Q: The target is a DUF4325 domain-containing protein from Alphaproteobacteria.

Target sequence: MVVRALDHVRQCYSSADGAVINHVLRDAFAQDSKVTLSFDGVVDIPSSFVNAALVPLLDEVSFDWLKSHLAVVDANRQIADMVRRCLGNASRTNAA

Starting antibody Fv: VH: QVQLQESGPGLVKPSQTLSLTCSFSGFSFTTVFFQIGWIRQPSGKGLEWLAYIFSNGDARYNPSLKSRLTISKDTSKNQVSLKITSVTAADTAVYFCARYRHLSFDYWGQGTLVTVSS VL: DIQMTQSTSSLSASVGDRVTITCRASQRIDAFLAWYQQKPGKAVKLLIYYAFMLQSGVPSRFSGSGSGTDYTLTISSLQQEDFATYFCQQSRSRPLTFGQGTKLEIK

A: All structures and binding changes discussed here are computational predictions, not experimental observations.

Q: With H: and L: marking the binder's heavy and light chains, each numbered sequentially, what comes of F to L at position H:33 plus F to Y at position H:54?

A: The pair is predicted to be harmful. It removes an aromatic ring from CDR-H1 and adds a hydroxyl in CDR-H2. Neither this variant nor the start can be placed reliably on the target, so contacts offer no explanation. The start remains the current lead.

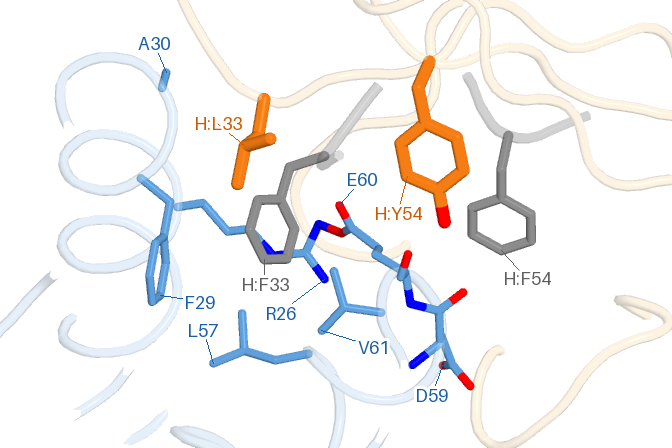
F to L at H:33 and F to Y at H:54, with old side chains gray, new ones orange, and target residues including R26, F29 and E60 blue. The close-ups each come from a single predicted structure, whose polar contacts are dashed; only those that persist from model to model count as bonds in the text.

Q: What about Y to W at position L:50?

A: Computed binding goes down. This CDR-L2 swap trades a phenol for a bulkier indole, and the binding mode stays uncertain.

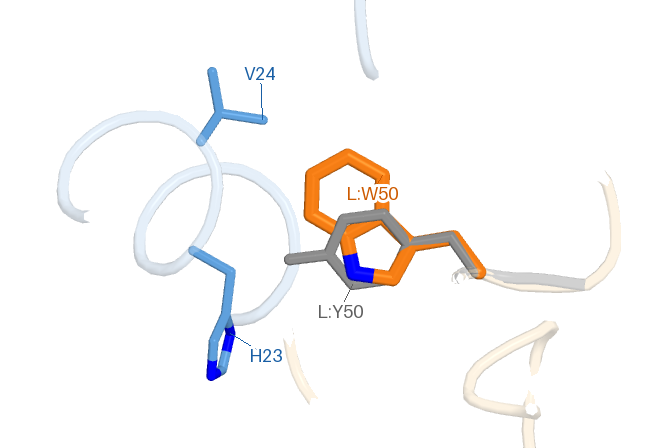
Y to W at L:50 near target H23 and V24, with the old binder laid onto the new pose.

Q: And H to F at position H:102 with L to K at position H:103?

A: The calculation disfavors this variant. CDR-H3 loses a polar ring and gains a positive charge, but without a dependable complex neither effect can be traced.

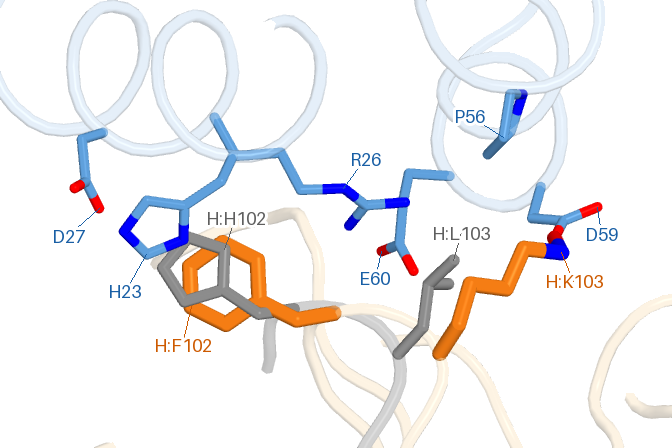
H to F at H:102 and L to K at H:103, with target H23, R26, D27 and P56.

Q: How does R to N at position L:94 fare?

A: It is computed to be unfavorable. A short, neutral amide replaces a long, charged side chain in CDR-L3, and the placement remains unresolved.

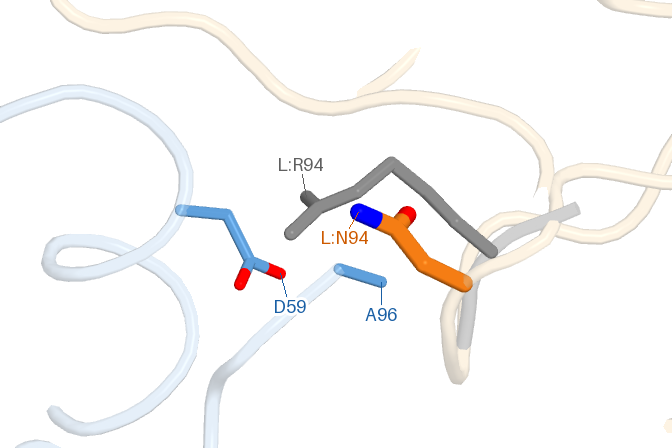
R to N at L:94, with target D59 and A96.

Q: What does L to E at position H:103 do?

A: Computed binding drops. Both variants with a charge here lose, which may suggest a nonpolar preference, though only this one isolates the position and neither gives trustworthy contacts.

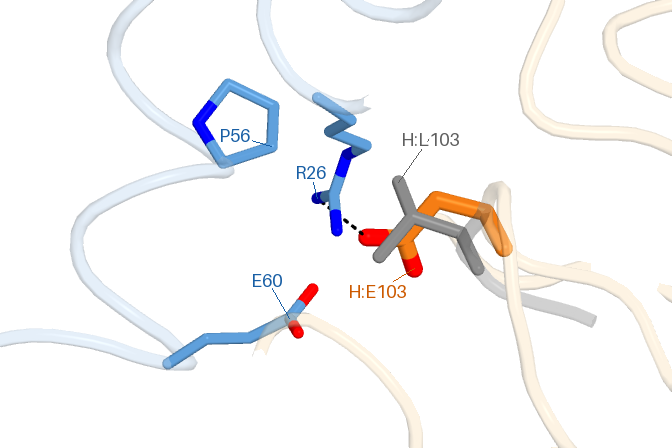
L to E at H:103, with target R26, P56 and E60.

Q: And R to G at position H:101 together with D to Y at position L:30?

A: The combination is predicted to be harmful. It removes a charge from each of CDR-H3 and CDR-L1, adding flexibility to one and bulk to the other. The complex is too uncertain to say which matters.

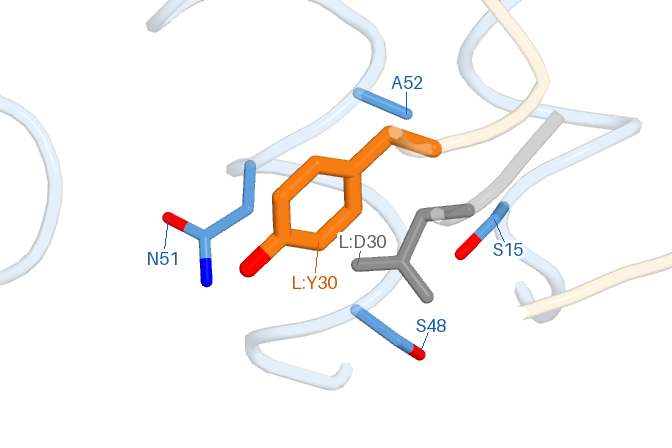
D to Y at L:30, with target S15, S48, N51 and A52.

Q: What about F to D at position H:33?

A: This swap is disfavored by the calculation. A small acid replaces a large hydrophobic ring, and there is still no settled binding mode to interpret.

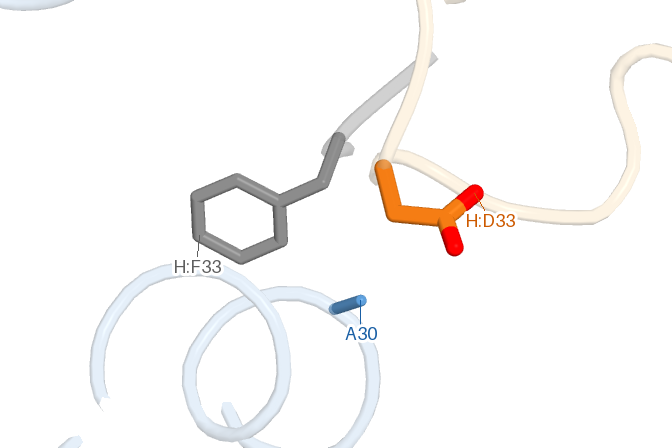
F to D at H:33 near target A30, with the old binder laid onto the new pose.

Q: What happens with A to V at position L:31?

A: Computed binding goes up sharply, and this variant becomes the current lead. Where the start had no reliable placement, L:V31 in CDR-L1 now rests against target S15, A16 and A19. These helical residues have small side chains, and valine's two extra methyl groups plausibly fill the shallow space over them.

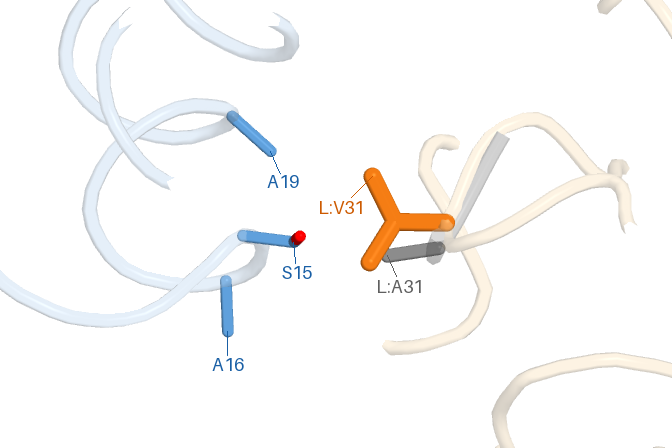
A to V at L:31, with target S15, A16 and A19.

Q: On that lead, how do F to I at position H:54 and R to I at position H:101 fare?

A: Together they are computed to be unfavorable. H:F54 lies against target E60, which isoleucine only grazes, and the salt bridge from H:R101 to target D27 disappears. H:Q35 and H:L103 gain contacts with target E60 and P56, respectively, while L:Y50 loses a hydrogen bond to target R26. The losses seem to outweigh the gains, but neither swap can be blamed alone.

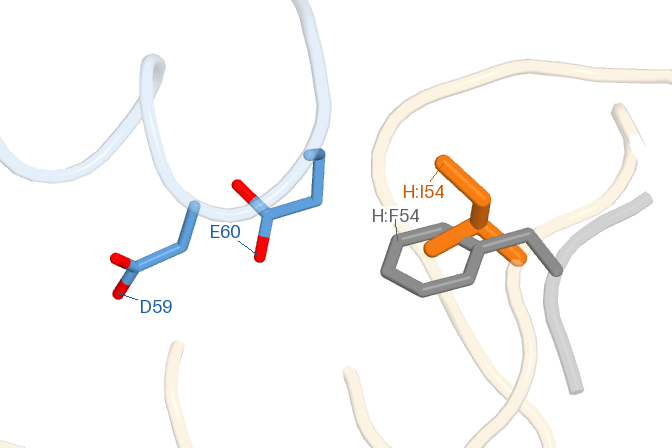
F to I at H:54, with target D59 and E60.

Q: And H to F at position H:102 with R to H at position L:94?

A: Computed binding falls steeply, and the placement becomes uncertain. In the current lead, H:H102 sits against target H23 and R26 and hydrogen-bonds to D27, a bond phenylalanine's ring cannot make. L:R94 only brushes target D59, so the heavy-chain swap is the likelier cause, although it is not isolated.

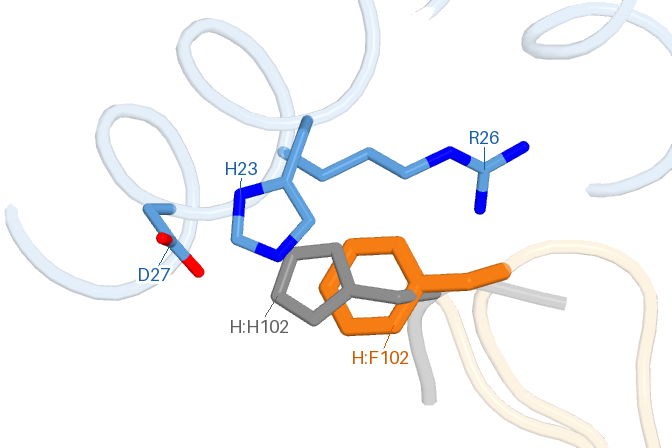
H to F at H:102, with target H23, R26 and D27.

Q: What does F to N at position L:32 do?

A: It is predicted to be very harmful. L:F32 covers target A52 and P56, a nonpolar patch suited to an aromatic ring. Asparagine is probably too small and polar to substitute, and the variant has no dependable binding mode.

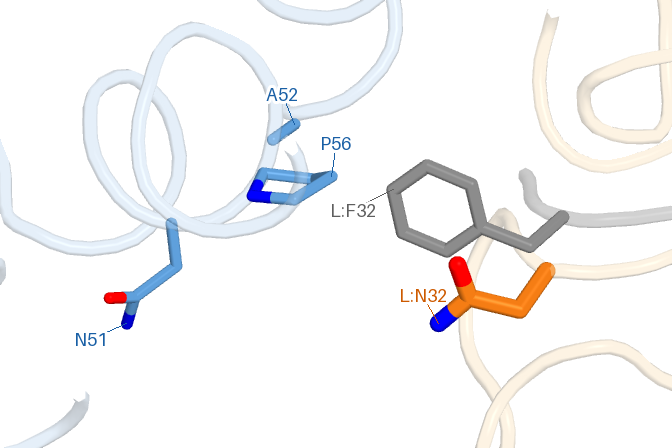
F to N at L:32, with target N51, A52 and P56.

Q: How about F to H at position H:33?

A: The calculation strongly disfavors it. H:F33 nestles among target R26, F29, L57, E60, V61 and W65, whereas the histidine variant cannot be placed reliably. This largely hydrophobic pocket appears to want a large nonpolar ring, consistent with the earlier losses involving aspartate and, in a paired swap, leucine.

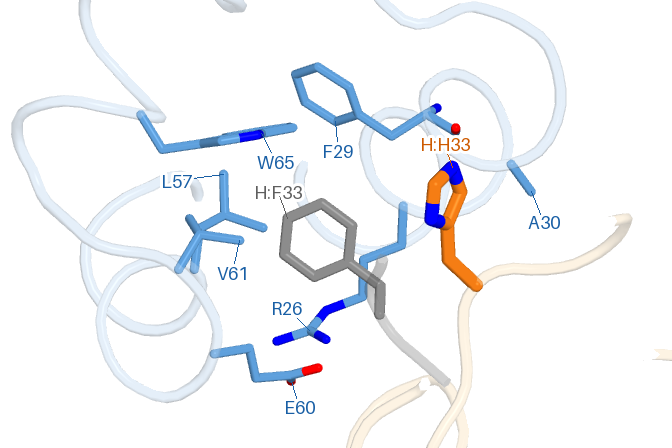
F to H at H:33 among target F29, L57, V61 and W65, with the variant laid onto the earlier design's pose.

Q: And F to L at position H:54?

A: This swap is predicted to be helpful and joins L:V31 in the current lead. Leucine keeps the contact with target E60, and H:Q35 now also leans on that glutamate. A smaller side chain may let its neighbors settle closer. The losing isoleucine variant gains that H:Q35 contact too, but it only skims E60 from H:54 and also lacks H:R101.

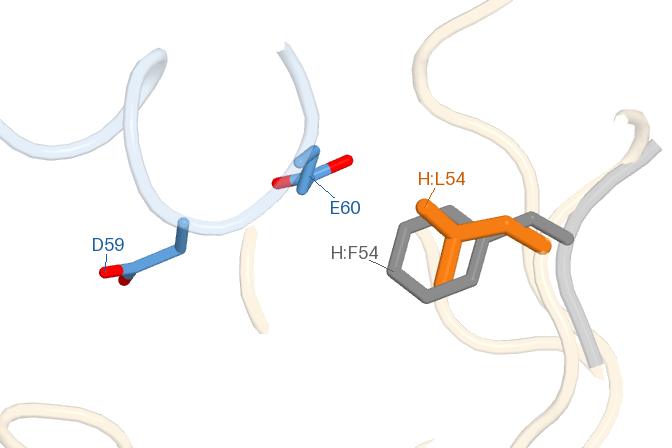
F to L at H:54, with target D59 and E60.

Q: What comes of R to H at position H:101?

A: It is predicted to be harmless but brings no gain, so arginine stays. The salt bridge to target D27 gives way to a glancing contact. That bridge therefore seems dispensable, and its loss alone may not explain the earlier isoleucine pair.

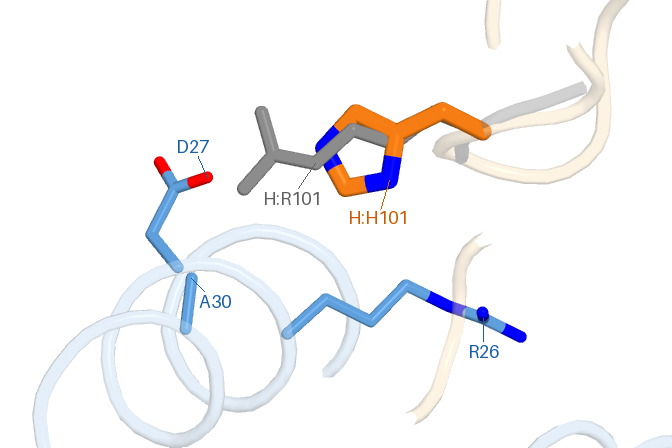
R to H at H:101, with target R26, D27 and A30.

Q: And R to K at position L:94?

A: Computed binding is about the same, and the current lead stands. Both side chains are long and positive, and both just reach target D59. Keeping that character may be why lysine is tolerated while the asparagine and histidine variants lose.

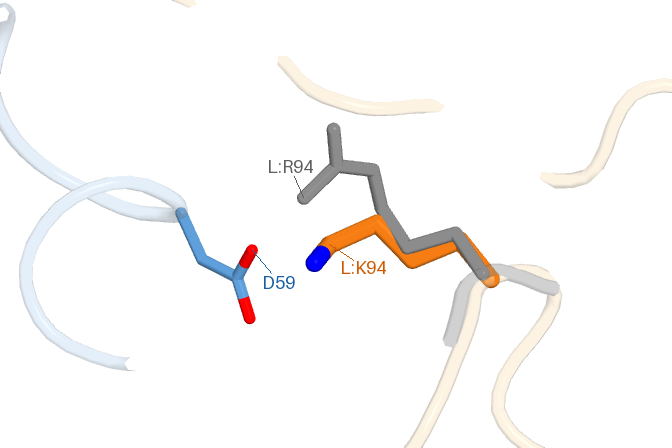
R to K at L:94, with target D59.

Q: What about F to L at position H:29 with S to A at position H:104?

A: The pair is favored by the calculation, and both swaps enter the current lead. Neither position, in CDR-H1 or CDR-H3, holds a steady target contact before or after. Elsewhere, H:T31 now meets target A30, H:V32 exchanges target V61 for target F29, and L:R94 hydrogen-bonds to the backbone of target D59. An indirect adjustment of the loops is plausible, but the credit cannot be divided.

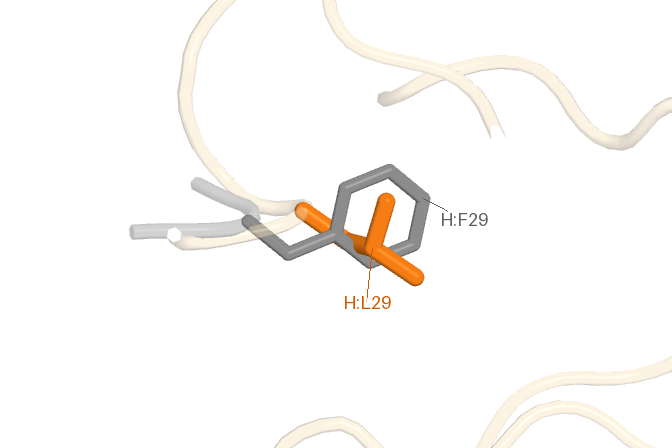
F to L at H:29, with no target residue close enough to be drawn.

Q: How do V to F at position L:31 and F to Q at position L:52 fare?

A: They are computed to be highly unfavorable. Phenylalanine at L:31 keeps target S15 and A16 but loses A19. In CDR-L2, L:F52 covers target A16 and A19, whereas glutamine hardly reaches A16. Excess bulk at one position, lost hydrophobic surface at the other, or both could be responsible.

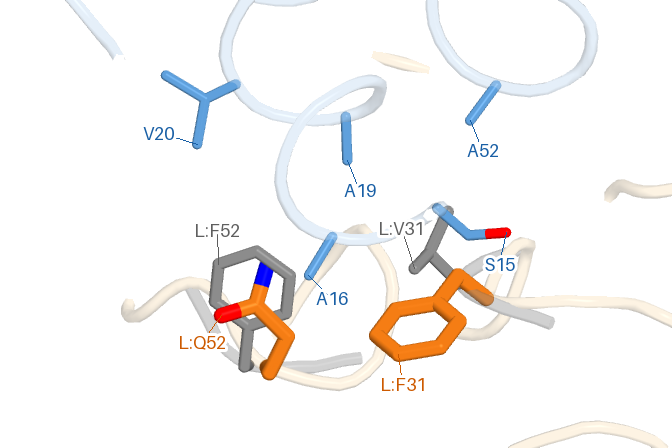
V to F at L:31 and F to Q at L:52, with target S15, A16, A19 and V20.

Q: Which design comes out best overall?

A: It carries A to V at position L:31, F to L at positions H:29 and H:54, and S to A at position H:104. Its predicted binding is far better than the start's, and its interface is modelled with confidence.

Final sequence: VH: QVQLQESGPGLVKPSQTLSLTCSFSGFSLTTVFFQIGWIRQPSGKGLEWLAYILSNGDARYNPSLKSRLTISKDTSKNQVSLKITSVTAADTAVYFCARYRHLAFDYWGQGTLVTVSS VL: DIQMTQSTSSLSASVGDRVTITCRASQRIDVFLAWYQQKPGKAVKLLIYYAFMLQSGVPSRFSGSGSGTDYTLTISSLQQEDFATYFCQQSRSRPLTFGQGTKLEIK

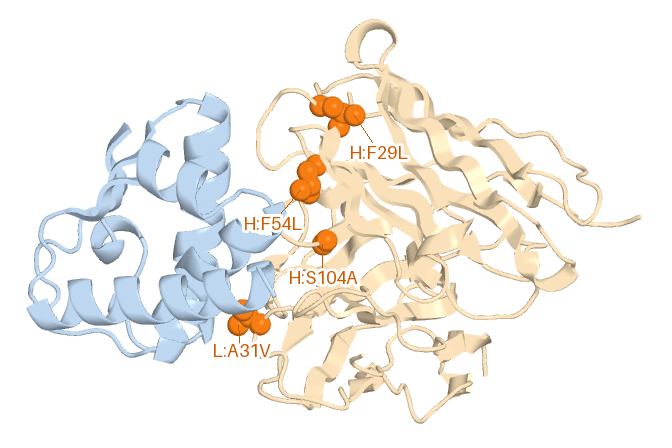
The whole final complex, with the target pale blue, the binder pale orange and side chains that differ from the start as orange spheres.

Q: What does this target want from a binder?

A: The predictions favor well-fitted hydrophobic side chains against its helices: phenylalanine at H:33 in the pocket around target F29, L57, V61 and W65, phenylalanine at L:32 over target A52 and P56, and compact valine at L:31, alongside L:F52, over target A16 and A19. Leucine is preferred to phenylalanine at H:54, and H:L29 with H:A104 helps as a pair without direct contact.

The favored design also has hydrogen bonds from H:H102 to target D27, H:Q35 to target E60, L:Y50 to target N22 and L:R94 to the backbone of target D59, though their individual worth is less certain. Histidine at H:101 and lysine at L:94 appear tolerable.

The predictions argue against polar replacements at H:33 or L:32. More tentatively, since the evidence comes from paired swaps or uncertain complexes, they discourage a charge at H:103, extra bulk at L:31 or L:50, a polar residue at L:52 and a nonpolar ring at H:102.